The binder covers a largely helical surface on an HNH domain-containing protein from Oxalobacteraceae, where a patch of leucine and phenylalanine is bordered by arginines, lysines and glutamines. It is a 71-residue minibinder, and it meets this surface mainly with its second and third helices.

Target sequence: MPNTLKRFRASAFLRQHGRCIYCDKPMWLSGLVLFADEQNLTVKQARHRQCTAEHLCARKNGGNDTSANIAAACLFCNLRRHQRKAELTPEQFRVHVRTRMARGRWHL

Starting binder sequence: SIYKFYKKVKKDVEKFIKKKSKIPRWAEVIEKVEEYFSDATSYLKAGDYEGVALNLETLEVIIEMFKFEDD

All structures and binding changes here are computed predictions, not laboratory measurements. Each round makes one or two mutations in the binder and compares the variant with the running best, which is initially the starting design.

Round 1. E69Y replaces binder Glu69, a loop residue that forms a salt bridge with target Arg80. Is the variant predicted to bind more strongly or more weakly than the running best?

Result: Neither, it is about on par and is not kept. Tyr69 hydrogen-bonds to target Arg80 and lies against both it and Gln83, which may make up for the lost charge pair.

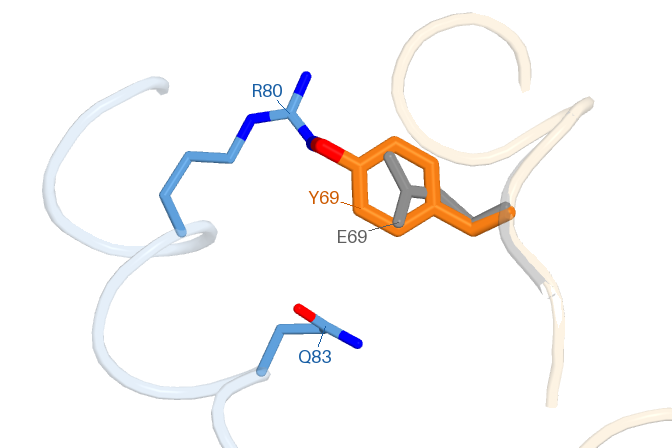
E69Y beside target Arg80 and Gln83, with the old side chain gray, the new one orange and target residues blue. Here and below, any dashes link polar atoms that lie close in one sampled model; some don't hold up in repeat predictions, and the text doesn't count them.

Round 2. W26D changes binder Trp26, which rests on target Gln83 from helix 2, and E64K changes Glu64 in helix 3, which has no steady partner. Is predicted binding tighter or looser?

Result: Looser, so the starting design stays. The variant cannot be placed reliably on the target. Losing the aromatic surface is a plausible cause, but the charge reversal could also contribute.

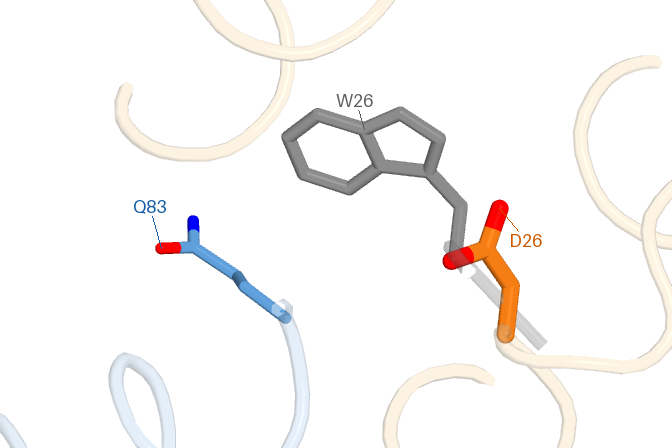
W26D beside target Gln83.

Round 3. R25L replaces binder Arg25, in helix 2 against target Lys85, while E69A removes the acid paired with target Arg80. Should we expect binding to stay intact or change?

Result: It changes for the worse in the prediction, and the pair is dropped. No dependable bound arrangement emerges, so contacts cannot tell us which polar side chain is missed.

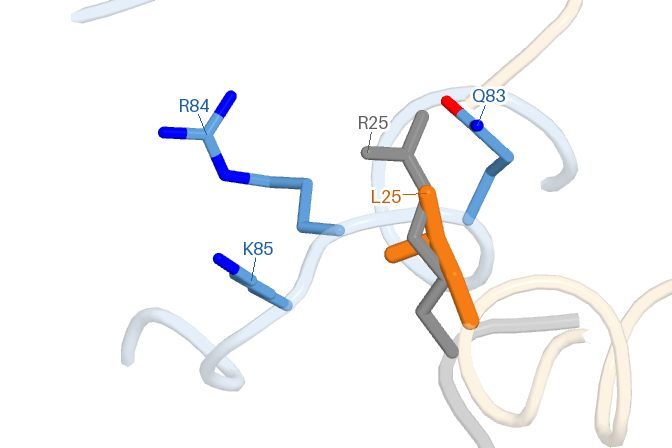
R25L near target Gln83, Arg84 and Lys85.

Round 4. E28Y alters binder Glu28 in helix 2, which hydrogen-bonds to target His82 and the backbone of Arg59 and Lys60. Does predicted binding go down?

Result: No, it goes up by a large margin, and E28Y is carried forward. Tyr28 hydrogen-bonds to target Asn78 and nestles against Asn78, Leu79 and His82. The ring probably buries surface at the edge of the hydrophobic patch while still offering a polar group. The gain comes even though binder Glu35 loses its salt bridge to target Arg59, and binder Asp39 its bond to the target Met1 backbone.

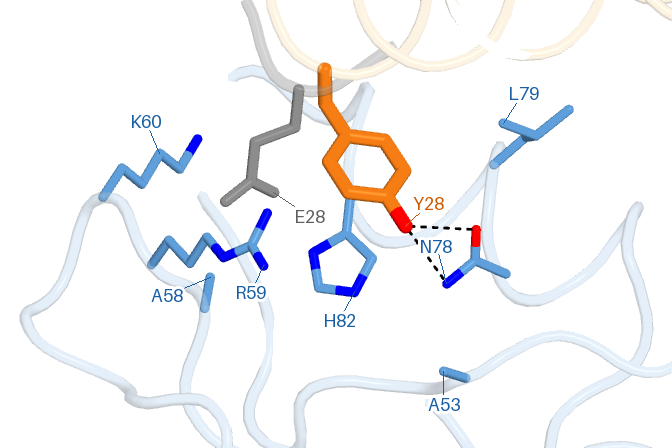
E28Y among target Arg59, Lys60, Asn78, Leu79 and His82.

Round 5. E69D shortens the binder's loop acid that pairs with target Arg80. Is predicted binding up, down or flat?

Result: Flat, and Glu69 stays. Asp69 makes the same salt bridge, suggesting that the loop and the flexible arginine can absorb a small change in reach.

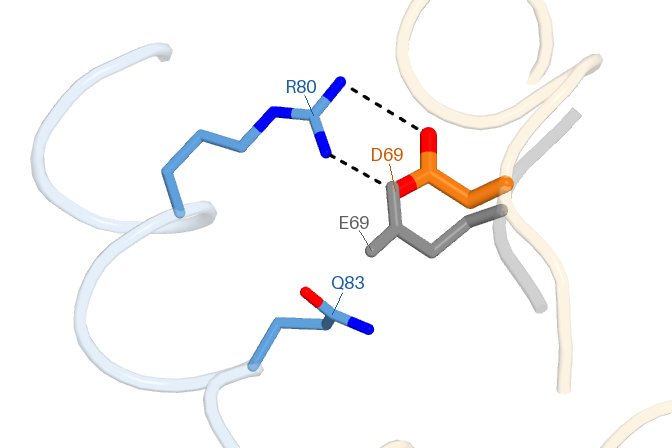
E69D beside target Arg80 and Gln83.

Round 6. Y36R replaces binder Tyr36 in helix 2, which only grazes target Gln50 and Leu75. L54E replaces Leu54 in helix 3, which touches target Trp28 and has a backbone hydrogen bond with Arg47. Is the variant a predicted improvement?

Result: Yes, and both mutations are kept. Binder Arg36 hydrogen-bonds to target Gln50, and binder Glu54 forms a salt bridge with target Arg47, although the bridge from binder Glu31 to target Arg59 disappears. The new polar pairings may suit this rim of the site, but neither mutation can be credited alone.

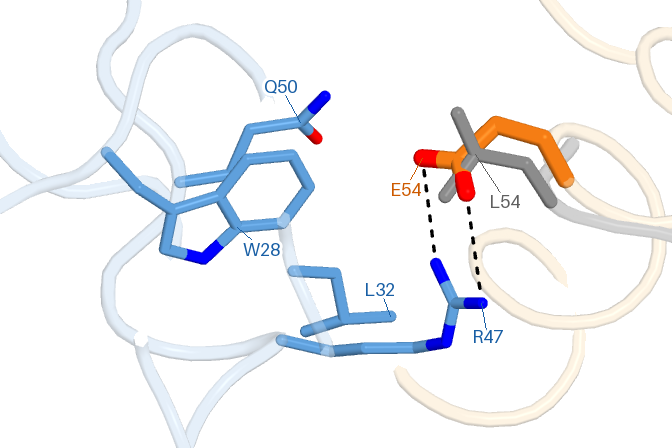
L54E among target Trp28, Leu32, Arg47 and Gln50.

Round 7. R25K changes binder Arg25, now against target Gln83 and Lys85, and E69L replaces the salt-bridge partner of target Arg80. Is this a stronger or weaker binder in the prediction?

Result: Far weaker, and it is set aside. Binder Lys25 hardly reaches target Gln83, Leu69 offers target Arg80 only nonpolar contact, and binder Met65 loses its backbone hydrogen bond with that arginine. Polar interactions at this end of the interface seem to matter, though the loss cannot be assigned to one position.

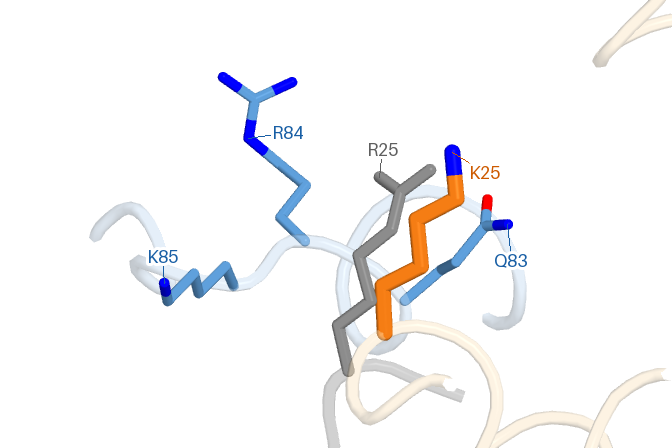
R25K near target Gln83, Arg84 and Lys85.

Round 8. Y28H puts a smaller ring where binder Tyr28 meets target Asn78, Leu79 and His82. E57W replaces Glu57, a helix 3 acid paired with target Arg47. Is modelled binding tighter or looser afterward?

Result: Much looser, so neither is kept. Binder His28 retains the hydrogen bond to target Asn78 and the contact with His82, but no longer reaches Leu79. Binder Trp57 leans on target Arg47 without a salt bridge. Reduced cover of the hydrophobic patch, the bulk of tryptophan, or both may be responsible.

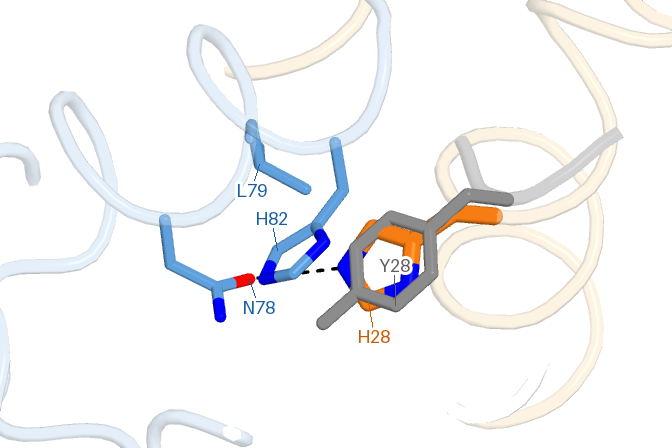
Y28H beside target Asn78, Leu79 and His82.

Round 9. M65V changes binder Met65 in helix 3, whose side chain touches target His48, Leu75, Phe76 and Leu79. Is binding expected to hold or to change?

Result: To change, greatly for the worse, so Met65 stays. Val65 reaches only target Phe76, and binder Arg25, Tyr28 and Lys32 lose contacts as well. Valine is short, branches close to the backbone and is less comfortable in a helix, so it probably cannot fill this central space.

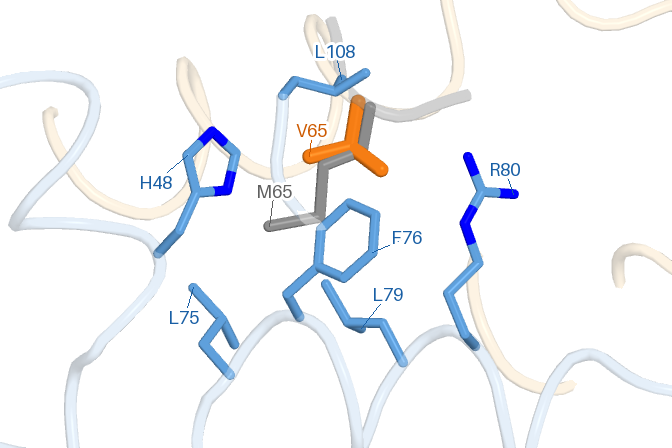
M65V among target His48, Leu75, Phe76, Leu79 and Arg80.

Round 10. E57G and T58I alter neighbors in binder helix 3 that both engage target Arg47, Glu57 through a salt bridge and Thr58 through a hydrogen bond. Does computed binding fall?

Result: No, it rises, and both mutations join the running best. Binder Ile58 fits against target Arg47, Gln50 and Leu75, while Gly57 makes almost no contact. Binder Ile62 takes over from Met65 in touching target Leu75, and binder Glu31 regains target Arg59. Extra nonpolar packing by isoleucine is a plausible explanation, although it is not tested apart from the glycine.

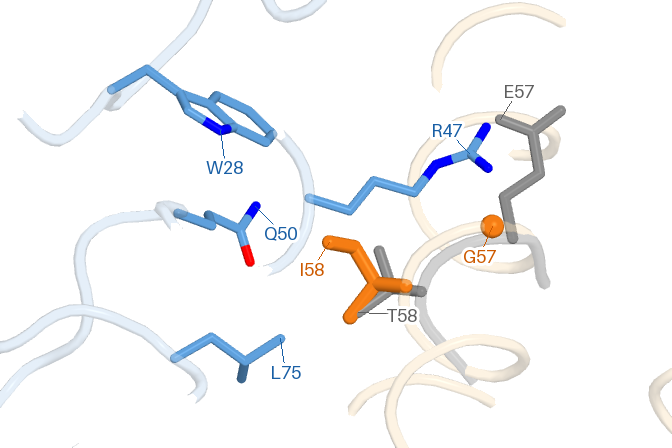
T58I and E57G near target Trp28, Arg47, Gln50 and Leu75.

Round 11. V29Y enlarges binder Val29, which sits in helix 2 against target Gln83. Up, down or flat: what happens to predicted binding?

Result: Sharply down, and Val29 is retained. The prediction gives no trustworthy placement for the binder. Tyrosine may simply be too large for the space where the two proteins' helices meet.

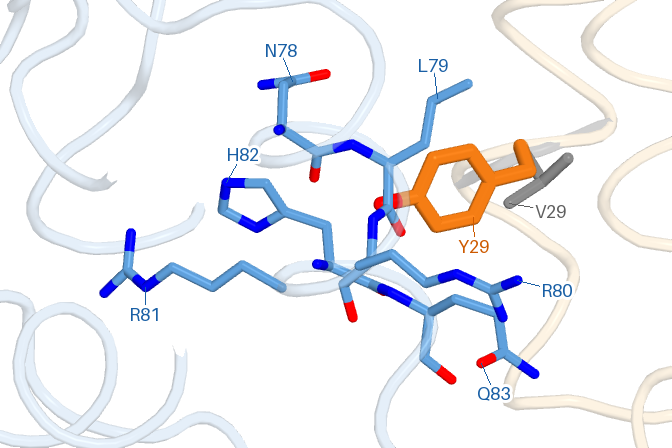
V29Y, overlaid on the running best's pose, near target Asn78, Leu79, His82 and Gln83.

Round 12. W26F trims the binder ring resting on target Gln83, and Y43D changes a helix 2 residue with no consistent target contact. Does the pair improve predicted binding?

Result: No, it is on par and is not adopted. Binder Phe26 still meets target Gln83, and binder Asp43 finds no steady partner. A smaller aromatic ring appears sufficient at position 26.

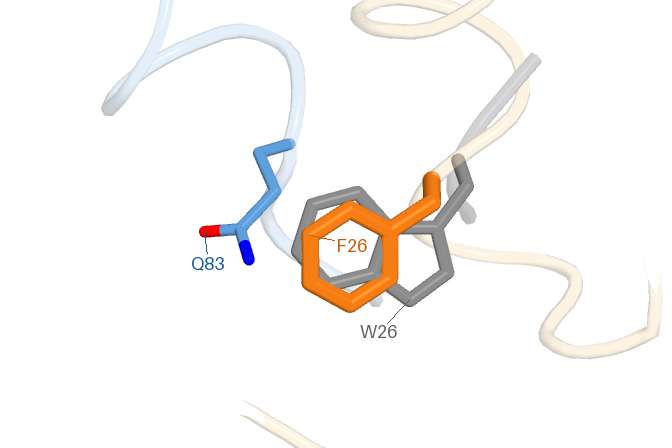
W26F beside target Gln83.

Round 13. K32E reverses the charge of binder Lys32, which lies on target Leu79 from helix 2. M65L replaces the methionine touching target Phe76 and Leu79. Is modelled binding stronger or weaker?

Result: Neither, and the running best stands. Binder Glu32 still touches target Leu79, so the carbon stem may matter more there than the charge. Binder Leu65 contacts target His48, Phe76 and Arg80, apparently supplying reach that valine lacks.

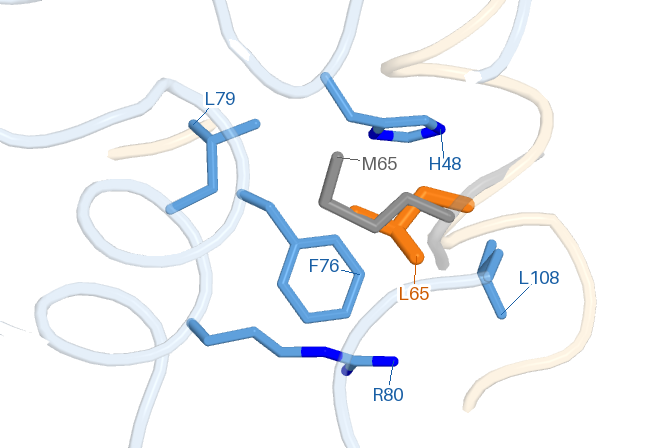
M65L among target His48, Phe76, Leu79 and Arg80.

Round 14. R36Y restores tyrosine where binder Arg36 hydrogen-bonds to target Gln50. E64D shortens binder Glu64, which now pairs with target Lys44. Should we expect tighter or looser binding?

Result: Neither, really, so nothing is carried forward. Binder Tyr36 bonds to target Gln50 and touches Leu75, while binder Asp64 keeps the salt bridge. Both replacements seem able to do the jobs of the residues they replace.

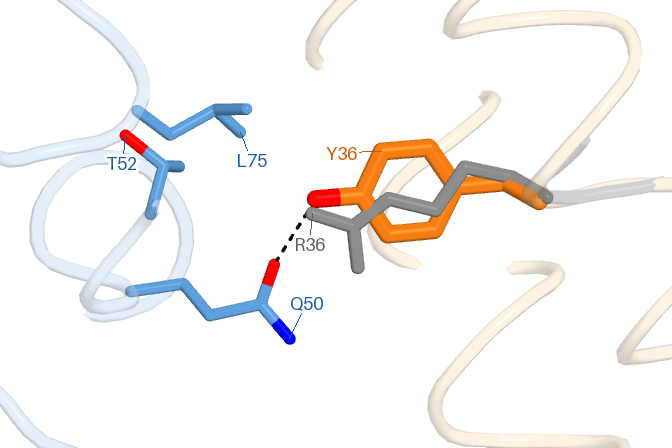
R36Y near target Gln50, Thr52 and Leu75.

Round 15. F66W enlarges binder Phe66, a helix 3 ring lying across target Leu79, Arg80 and Gln83. Does this leave predicted binding intact or change it?

Result: It leaves it intact, and Phe66 stays. Trp66 covers the same target residues, suggesting that there is room for a larger ring but little to gain from one.

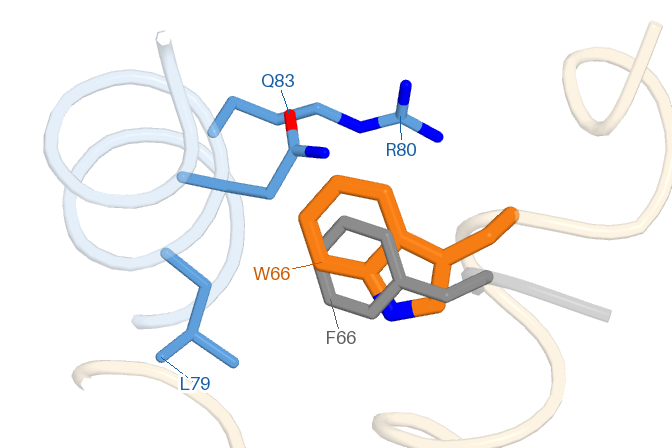
F66W beside target Leu79, Arg80 and Gln83.

Round 16. W26F again changes the binder ring on target Gln83, and E54L restores leucine where binder Glu54 now touches target Trp28. Does predicted binding drop?

Result: No, it stays level, and the running best is unchanged. Binder Phe26 keeps its contact, and Leu54 rests against target Trp28 and Leu32. The acid at position 54 appears dispensable in this background, where its earlier salt bridge is already absent.

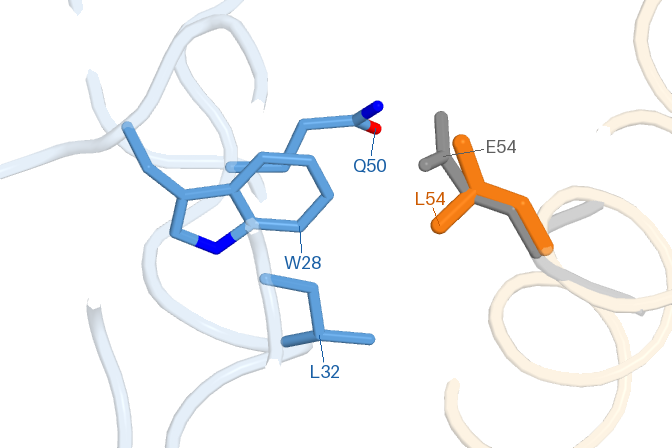
E54L near target Trp28, Leu32 and Gln50.

Round 17. F5Y adds a hydroxyl to binder Phe5 in helix 1, which has no steady contact with the target. R36Y again replaces the arginine bonded to target Gln50. Is the variant expected to bind better than the running best?

Result: No, about equally, and it is not kept. Binder Tyr5 gains no partner, while Tyr36 again bonds to target Gln50 and touches Leu75. Together with round 14, this suggests that position 36 needs no positive charge.

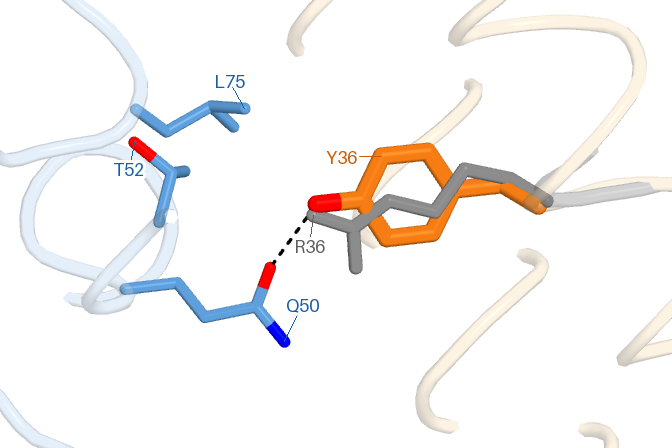
R36Y with target Gln50, Thr52 and Leu75.

Round 18. R25Y replaces binder Arg25, which hydrogen-bonds to the side chain and backbone of target Gln83 and touches Lys85. E35Y replaces Glu35 in helix 2, bonded to the backbone of target Met1. Is computed binding up, down or flat?

Result: Down, and the pair is discarded. Binder Tyr25 touches target Gln83 and Lys85 without the hydrogen bonds, binder Tyr35 has no lasting contact, and binder Glu31 loses target Arg59. The missing hydrogen bonds at either mutated position could explain the decline.

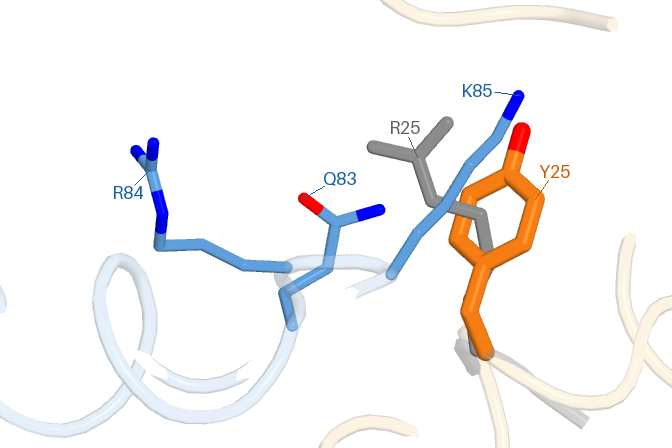
R25Y near target Gln83, Arg84 and Lys85.

The best design overall is the round 10 variant, which carries E28Y, Y36R, L54E, E57G and T58I. It is predicted to bind far better than the start, and its interface is modelled with confidence.

Final binder sequence: SIYKFYKKVKKDVEKFIKKKSKIPRWAYVIEKVEERFSDATSYLKAGDYEGVAENLGILEVIIEMFKFEDD

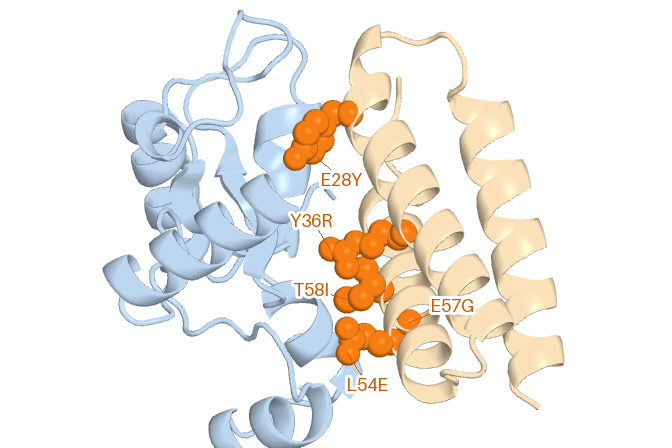
The whole final complex, with the target pale blue, the binder pale orange and side chains that differ from the start as orange spheres.

Against this target, the predictions favor thorough nonpolar cover of its Leu75, Phe76 and Leu79. The binder supplies that with Ile58, Ile62, a long hydrophobic side chain at 65 (methionine or leucine) and an aromatic ring at 66 (phenylalanine or tryptophan). The clearest single gain comes from tyrosine at binder position 28, which reaches target Leu79 and His82 while hydrogen-bonding to Asn78.

Around that center, the favored designs present Arg25, an aromatic residue at 26 and the compact Val29 to target Gln83. They also offer target Gln50 a hydrogen bond from arginine or tyrosine at 36, and target Arg80 a polar partner at 69, whether glutamate, aspartate or tyrosine. Binder positions 32 and 54 tolerate a change of charge.

The predictions argue most directly against a bulky ring at 29 and a short, branched side chain at 65. They also caution against replacing Arg25, putting aspartate at 26 or shrinking Tyr28 to histidine, although each of those warnings rests only on paired mutations.